Mutating a nanobody against a Burkholderia Hsp90 activator homologue

A proline in a surface loop, flanked by a phenylalanine and a threonine, stood out in a site otherwise rich in charged side chains. It belonged to the target, the Activator of Hsp90 ATPase homologue 1/2-like C-terminal domain-containing protein from Burkholderia. The binder was a 123-residue nanobody. All structures here were computed, and each reported effect reflects a model's assessment of the interface, not a measurement.

Target sequence: MADPAYVYVTYIASTPERVFDALTNAELTKEYWCRHRNASPDWKPGSRWEHQDYDDPRTVDLVGDVIENDSPSRLVISWRFPTGSEDTRVTFAVEPFMDDAVRLTVKHENLVPDSDMDRGIRMGWPVVLSSLKTLLETGRPLAMTARRWHGDVEKK

Starting nanobody: QVQLQESGGGLVQAGSSLRLACAATGSKLSEARVGWYRQAPGKQRGMVAIIFIDGSTKYADSVKGRFTISRDNAKNTVYLQMNSLKPEDTATYYCHAEVPIKDSGRHRVTTYWGQGTQVTVSS

Predicted structure:
């Protein structure tokens, strides 16, 4: 039985509110997420979210719907390529840990094994979430995710 | 460039039908994910119906069984057939298209919105 889920757990010297804000705030995601923004009208259940190029918001890499939002503790979104018809699901769990840290758990479900999505998120989550941690702890992201990951947006 | 033009809105009585049309220039809607969204005053823009590139469809729960989205490739037009209209369906209806970006990141799209067409359903 294949495990269609991916789980990443990290501990961040921050607060739940700051960690949650960094997941949904486009001005923060552009810093650590390869100059992309996570955009939604209000991040409320039923609203759309998009992973947009920061400089050209009409260019979209990922889309989905907000399924749950229990700020600052939990965000559940669907997650797909814009050209696809089937959604994966991402759960962000943000929990206080030992008074001075936050445990961030990212669970990514409904993955088709060895699909483009499966391979992409398994490579991407560790890099992006490590950069998120670095940003919140030091004020700067990892250099490799501070701009578009392959130089220009296009690999041309 | 890609442009989307909505038409077919108007003022109707509850229980009536309307057919909205979204005609496109600059791209083939058969190669795009196309949706109808609506926004009532003071509310967020919400999904009504989507037709995917493969022809499958998705509907908001509030319109299931009453609304049907379809595509006419010869006219490069996507329709929303709205039956059994209720006052709660009163909104501006927007056409939305996600058009794949050819040869650049095979999963990326450019998004487009129409200007909207008003539907008002009176009791």

Numbering runs sequentially along each chain and follows no antibody scheme. At the start, the binder's CDR3 made backbone-to-backbone hydrogen bonds with target R58 and V60 and lay against the loop carrying that proline, P82. Each mutant was made from, and compared with, the working design, meaning the best one found up to that point.

The first mutant was V109F/Y112R, in CDR3. Binder V109 had paired its backbone with target V60 and rested on P82, while binder Y112 grazed target R58. Predicted binding was greatly reduced, and the nanobody could no longer be placed reliably. A phenyl ring may have been too bulky at 109, although the arginine could also have been responsible.

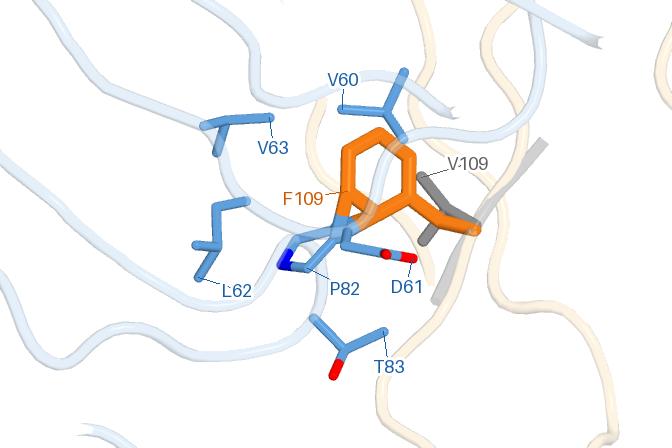
V109F is shown near target V60, D61 and P82, with the old side chain in gray, the new one in orange and target residues in blue. Throughout, dashed lines are the polar contacts of just the one model drawn; the description keeps to bonds found in a majority of the models.

E98L/T111V also changed CDR3. Binder E98 had formed salt bridges with target R48 and R80 while lying near the like-charged E50, and binder T111 had paired its backbone with target R58 and touched V60. This was a better predicted binder and became the working design. L98 lay against target P82 and T83, and V111 kept the threonine's contacts. Nonpolar packing may have been worth more than salt bridges, which require charged groups to shed water, but this mutant did not separate the two mutations.

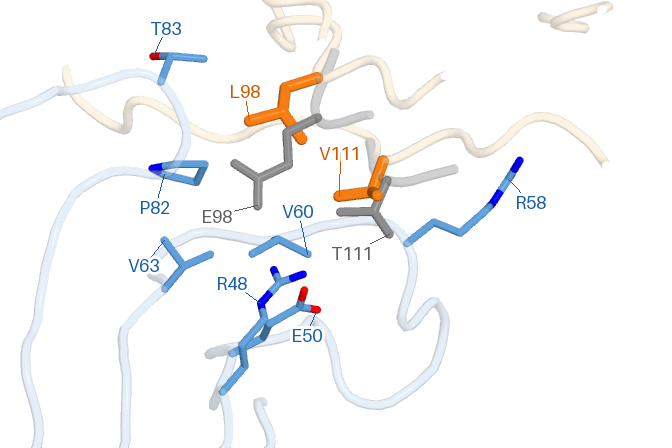
E98L and T111V are shown with target R48, E50, R58, V60, P82 and T83.

In R108K/V109W, the CDR3 residues replaced were R108, which had leaned on target D61, and V109, beside target V60 and P82. The pair was predicted to be strongly deleterious, with no dependable placement of the binder. Since lysine preserved the charge at 108, suspicion fell more naturally on the large ring at 109.

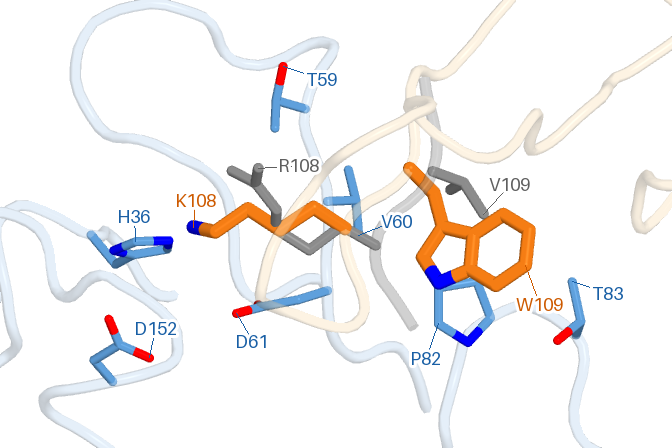
R108K and V109W are shown with target V60, D61 and P82.

H107Y/T110S altered the same stretch. Binder H107 had contacted target F81 and hydrogen-bonded to D116, and binder T110 had rested against target R58. The modelled interaction became much weaker, and no trustworthy arrangement of the complex emerged. Tyrosine may not have reproduced histidine's hydrogen-bond geometry, or serine may have supported the extended backbone less well than the branched threonine.

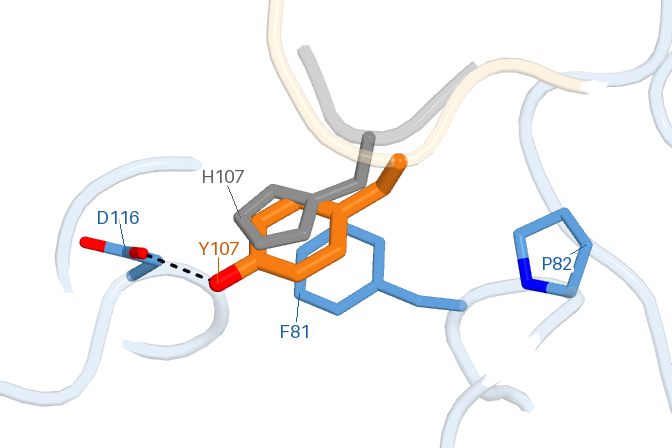
H107Y is shown with target F81, P82 and D116.

L98D exchanged the CDR3 leucine that lay on target P82 and T83. Predicted binding was reduced. D98 formed a salt bridge with target R48, binder R33 came near that same arginine, and binder P100 touched target T83. As a single mutation, this showed that leucine was preferred to aspartate here, probably because covering the loop was more useful than pairing charges.

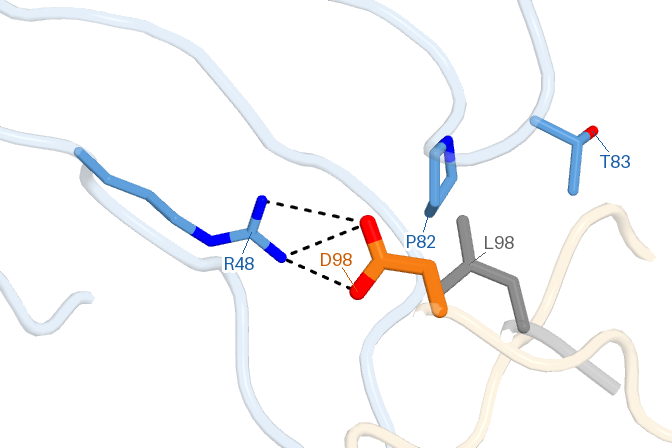
L98D is shown with target R48, P82 and T83.

K28L/V111T combined a CDR1 mutation, at a lysine with no consistent target contact, with a reversal at V111, which had paired with the target R58 backbone and touched V60. The result was a poorer predicted binder. L28 also stayed clear of the target, while T111 added a hydrogen bond to the target R58 backbone but lost the packing against V60. That suggested a preference for valine at 111, though an indirect effect from position 28 remained possible.

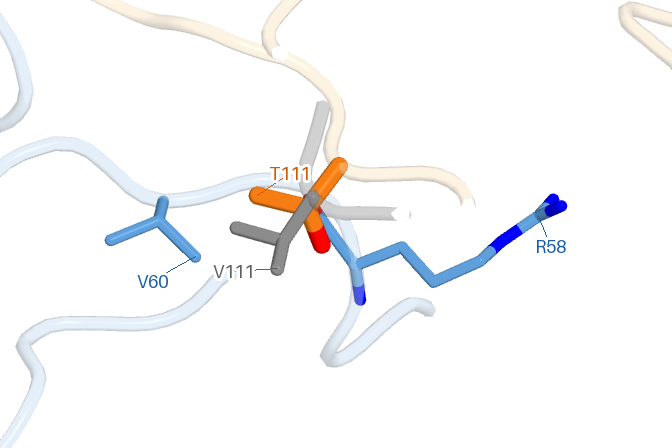
V111T is shown with target R58 and V60.

R33N replaced a CDR1 arginine that had hydrogen-bonded to the backbone of target P82 and lain against T83. Predicted binding was greatly improved, and this became the working design, with E98L/T111V retained. N33 preserved those contacts and also bonded to the backbone of target G84. Elsewhere, binder Y37 gained a hydrogen bond to target R48, and binder F52 and D54 engaged target S85, although binder H107 lost its packing on target D116. The short, neutral amide probably fitted the loop backbone more closely while removing a positive charge from an arginine-rich neighborhood.

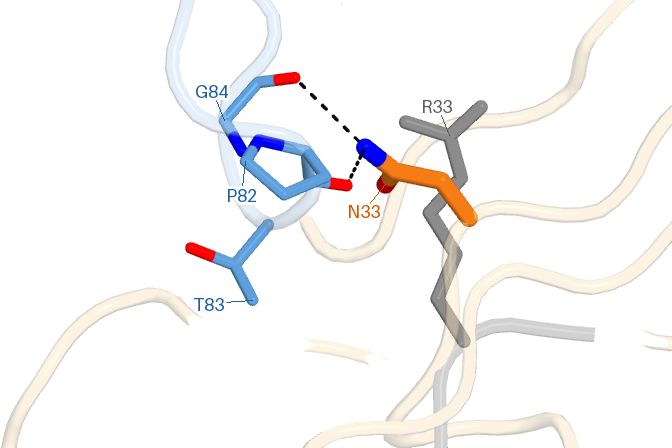
R33N is shown with target P82, T83 and G84.

N33S/V109W changed that asparagine, with its bonds to target P82 and G84, together with the CDR3 valine resting on target V60 and P82. The modelled interaction was far weaker. S33 merely touched target P82. W109 kept its backbone pairing and spread over target V60, D61, F81 and P82, but binder P100 and H107 lost contacts with target T83. Serine was perhaps too short to reach the loop backbone, and tryptophan may have displaced its neighbors.

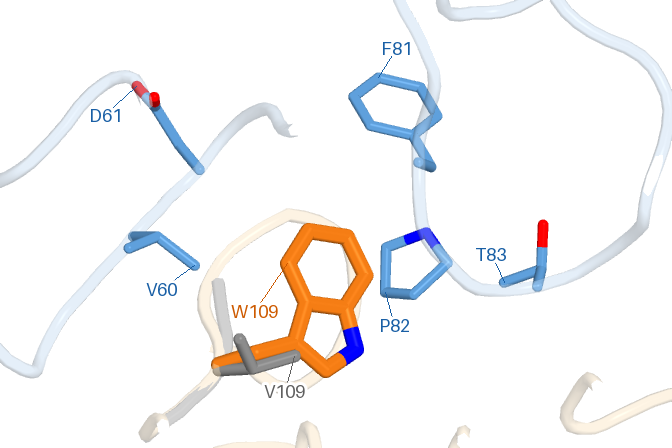
V109W is shown with target V60, D61, F81 and P82.

H96E/L98I involved a CDR3 histidine that had only brushed target R48 and the leucine on target P82. It was predicted to be highly deleterious. E96 formed a salt bridge with target R48 but also approached the negative E50, and I98 still touched target P82. Hydrogen bonds from binder N33, D54 and H107 to target G84, S85 and T83, respectively, disappeared. Charge repulsion or isoleucine's different branching may have disturbed the fit, and new contacts elsewhere did not compensate.

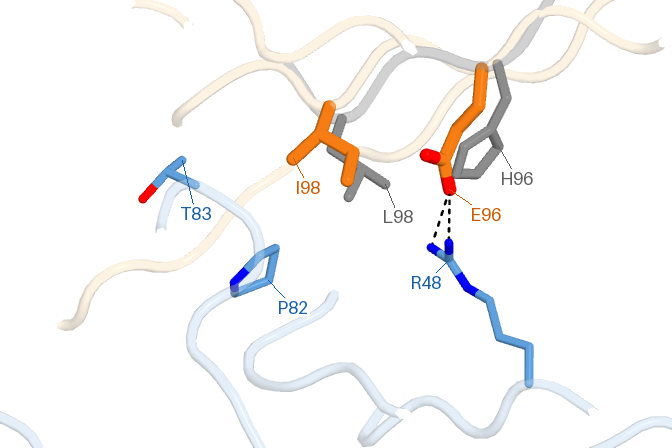
H96E and L98I are shown with target R48, P82 and T83.

V111Y replaced the CDR3 valine that bonded through its backbone to target R58 and sat against V60. It was a much poorer predicted binder. Y111 kept the backbone pairing and touched target E50 as well as V60, but the nanobody shifted and its N33 lost hold of target P82, T83 and G84. Accommodating the ring apparently pulled CDR1 away from the loop.

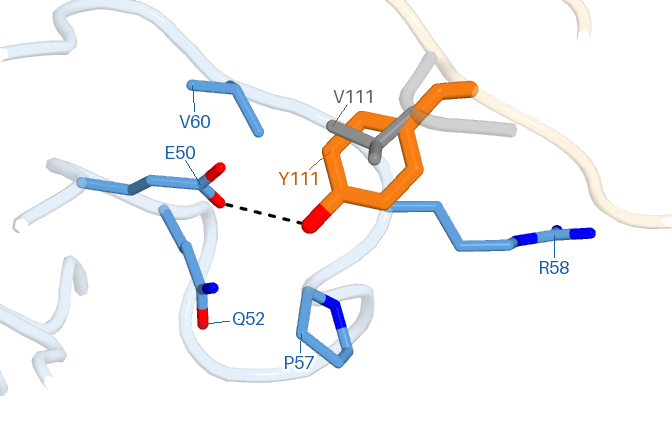
V111Y is shown with target E50, R58 and V60.

Y112Q changed the next CDR3 residue, whose ring now lay against target R58. Predicted binding was essentially unchanged, and the mutation was not kept. Q112 hydrogen-bonded to the same arginine, so one kind of contact seems to have substituted for another.

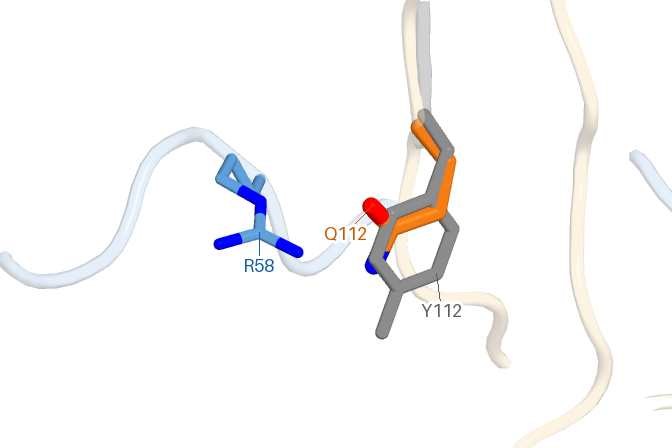
Y112Q is shown with target R58.

S56N/R106K paired a CDR2 serine that skimmed target S85 with a CDR3 arginine that rested on target H150 and bonded to its backbone. The pair was predicted to be neutral, and the working design stayed as it was. N56 still skimmed target S85, while K106 left target H150 and made only a glancing contact with E154. The H150 interaction therefore appeared dispensable.

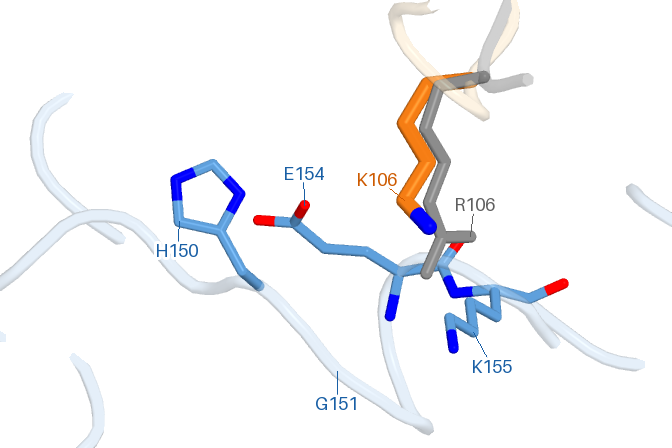
R106K is shown with target H150 and E154.

F52G/S56R altered CDR2, where F52 had pressed against target S85 and S56 had scarcely reached it. Predicted binding was sharply reduced. Neither new residue held a consistent target contact, and the bonds from binder N33 to target G84 and from binder D54 to target S85 were lost. Removing the ring plausibly left this side of the interface unsupported, although the added positive charge may have contributed.

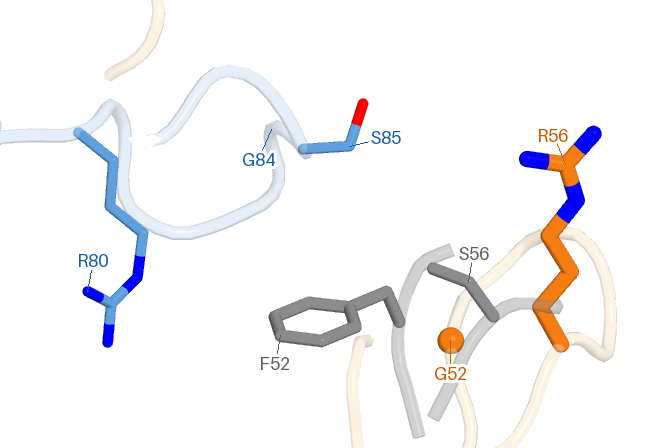
F52G and S56R are shown with target R80, G84 and S85.

D54P/L98K replaced the CDR2 aspartate bonded to target S85 and the CDR3 leucine on target P82. The modelled interaction got much weaker. P54 had no lasting contact, K98 sat near the positive target R48, and binder N33 and F52 lost contacts with the target loop. Repulsion at 98 and a proline-constrained CDR2 were both plausible causes.

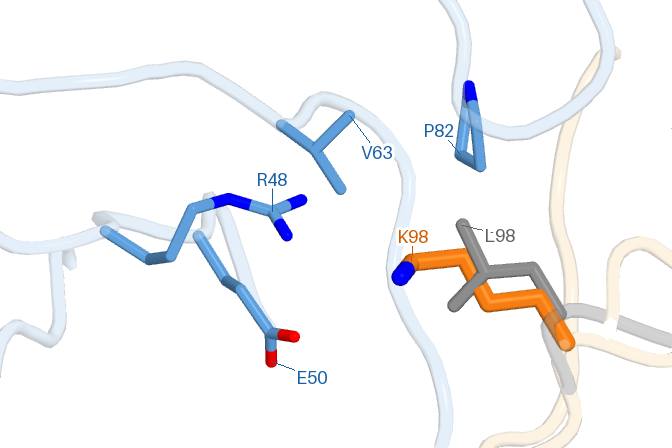
L98K is shown with target R48, E50 and P82.

N33Y/F52T changed the CDR1 asparagine bonded to target P82 and G84 and the CDR2 phenylalanine on target S85. This was a poorer predicted binder. Y33 touched target T83 without the backbone bonds, and T52 had no stable partner. The nanobody moved, and its R106 gained salt bridges with target D61 and D152, which apparently did not make up for the looser hold on the loop.

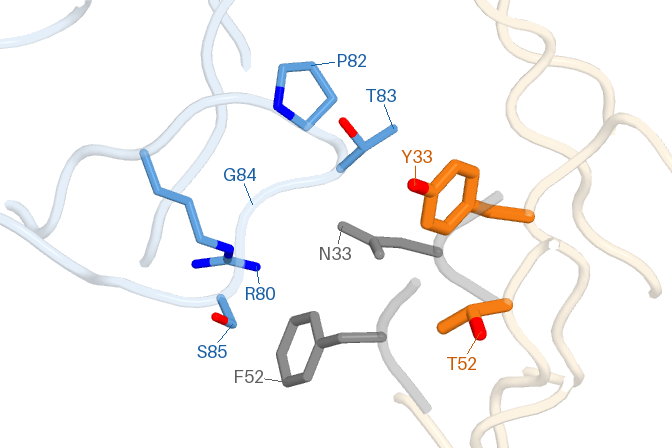
N33Y and F52T are shown with target P82, T83, G84 and S85.

N33D put an acid of nearly identical shape in place of the CDR1 amide that engaged target P82, T83 and G84. It was predicted to be strongly deleterious. D33 hardly reached target P82, and binder I53 and H107 lost contacts with target T83. Asparagine can donate hydrogen bonds to backbone carbonyls and charged aspartate cannot, which probably explained the difference.

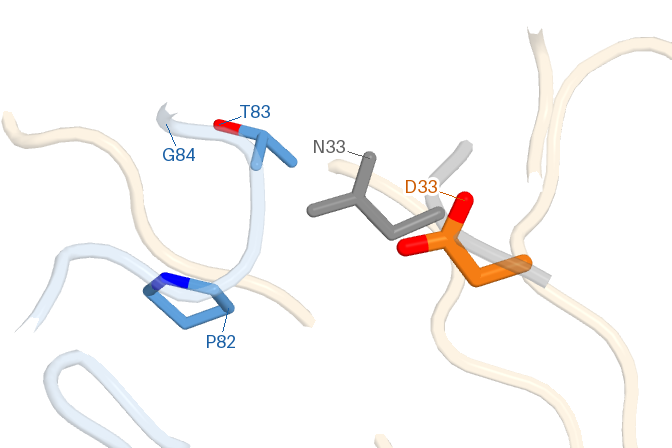
N33D is shown with target P82, T83 and G84.

N33D/L98D placed acids at both the asparagine bonded to the target loop and the leucine resting on target P82. Predicted binding was again greatly reduced. D33 formed a salt bridge with target R80 and touched T83, while D98 paired with target R48 and touched P82. Binder H107 lost its bond to target T83. Matching the target's charges seemed a poor substitute for backbone hydrogen bonds and nonpolar packing.

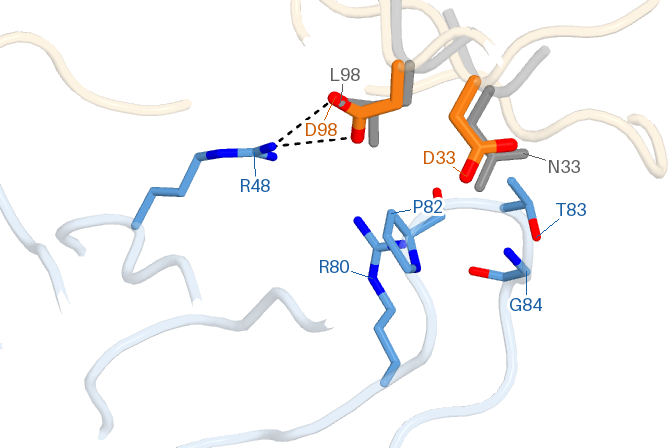
N33D and L98D are shown with target R48, R80, P82 and T83.

The best design overall was R33N/E98L/T111V, a far better predicted binder than the starting nanobody, with a confidently modelled interface.

Final nanobody: QVQLQESGGGLVQAGSSLRLACAATGSKLSEANVGWYRQAPGKQRGMVAIIFIDGSTKYADSVKGRFTISRDNAKNTVYLQMNSLKPEDTATYYCHALVPIKDSGRHRVTVYWGQGTQVTVSS

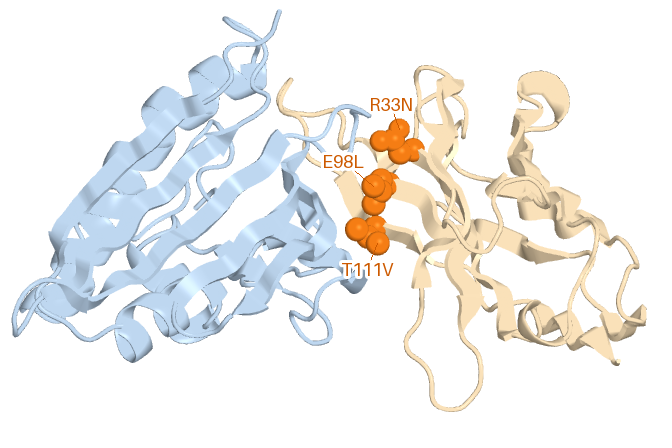
The whole final complex is shown with the target in pale blue, the binder in pale orange and the side chains changed by R33N/E98L/T111V as orange spheres.

Taken together, the predictions favored a binder that held the target loop from F81 to S85 while pairing its CDR3 backbone with target R58 and V60. The clearest preferences on the binder were asparagine at 33, to hydrogen-bond to the loop backbone, and leucine at 98, against target P82. Compact valines suited the backbone-pairing positions 109 and 111. Binder F52, D54, H107 and T110 looked worth keeping, although they, like V109, were changed only in combination. Position 112 accepted glutamine, and positions 56 and 106 tolerated conservative replacements.

The predictions disfavored mutants with aromatic bulk at 109 or 111, a charge at 33 or 98, or a small residue in place of the ring at 52. Although target R48 and R80 offered obvious partners for acidic side chains, every mutant that introduced an acid to pair with them was a poorer predicted binder. Neutral side chains that fitted the loop closely were favored instead.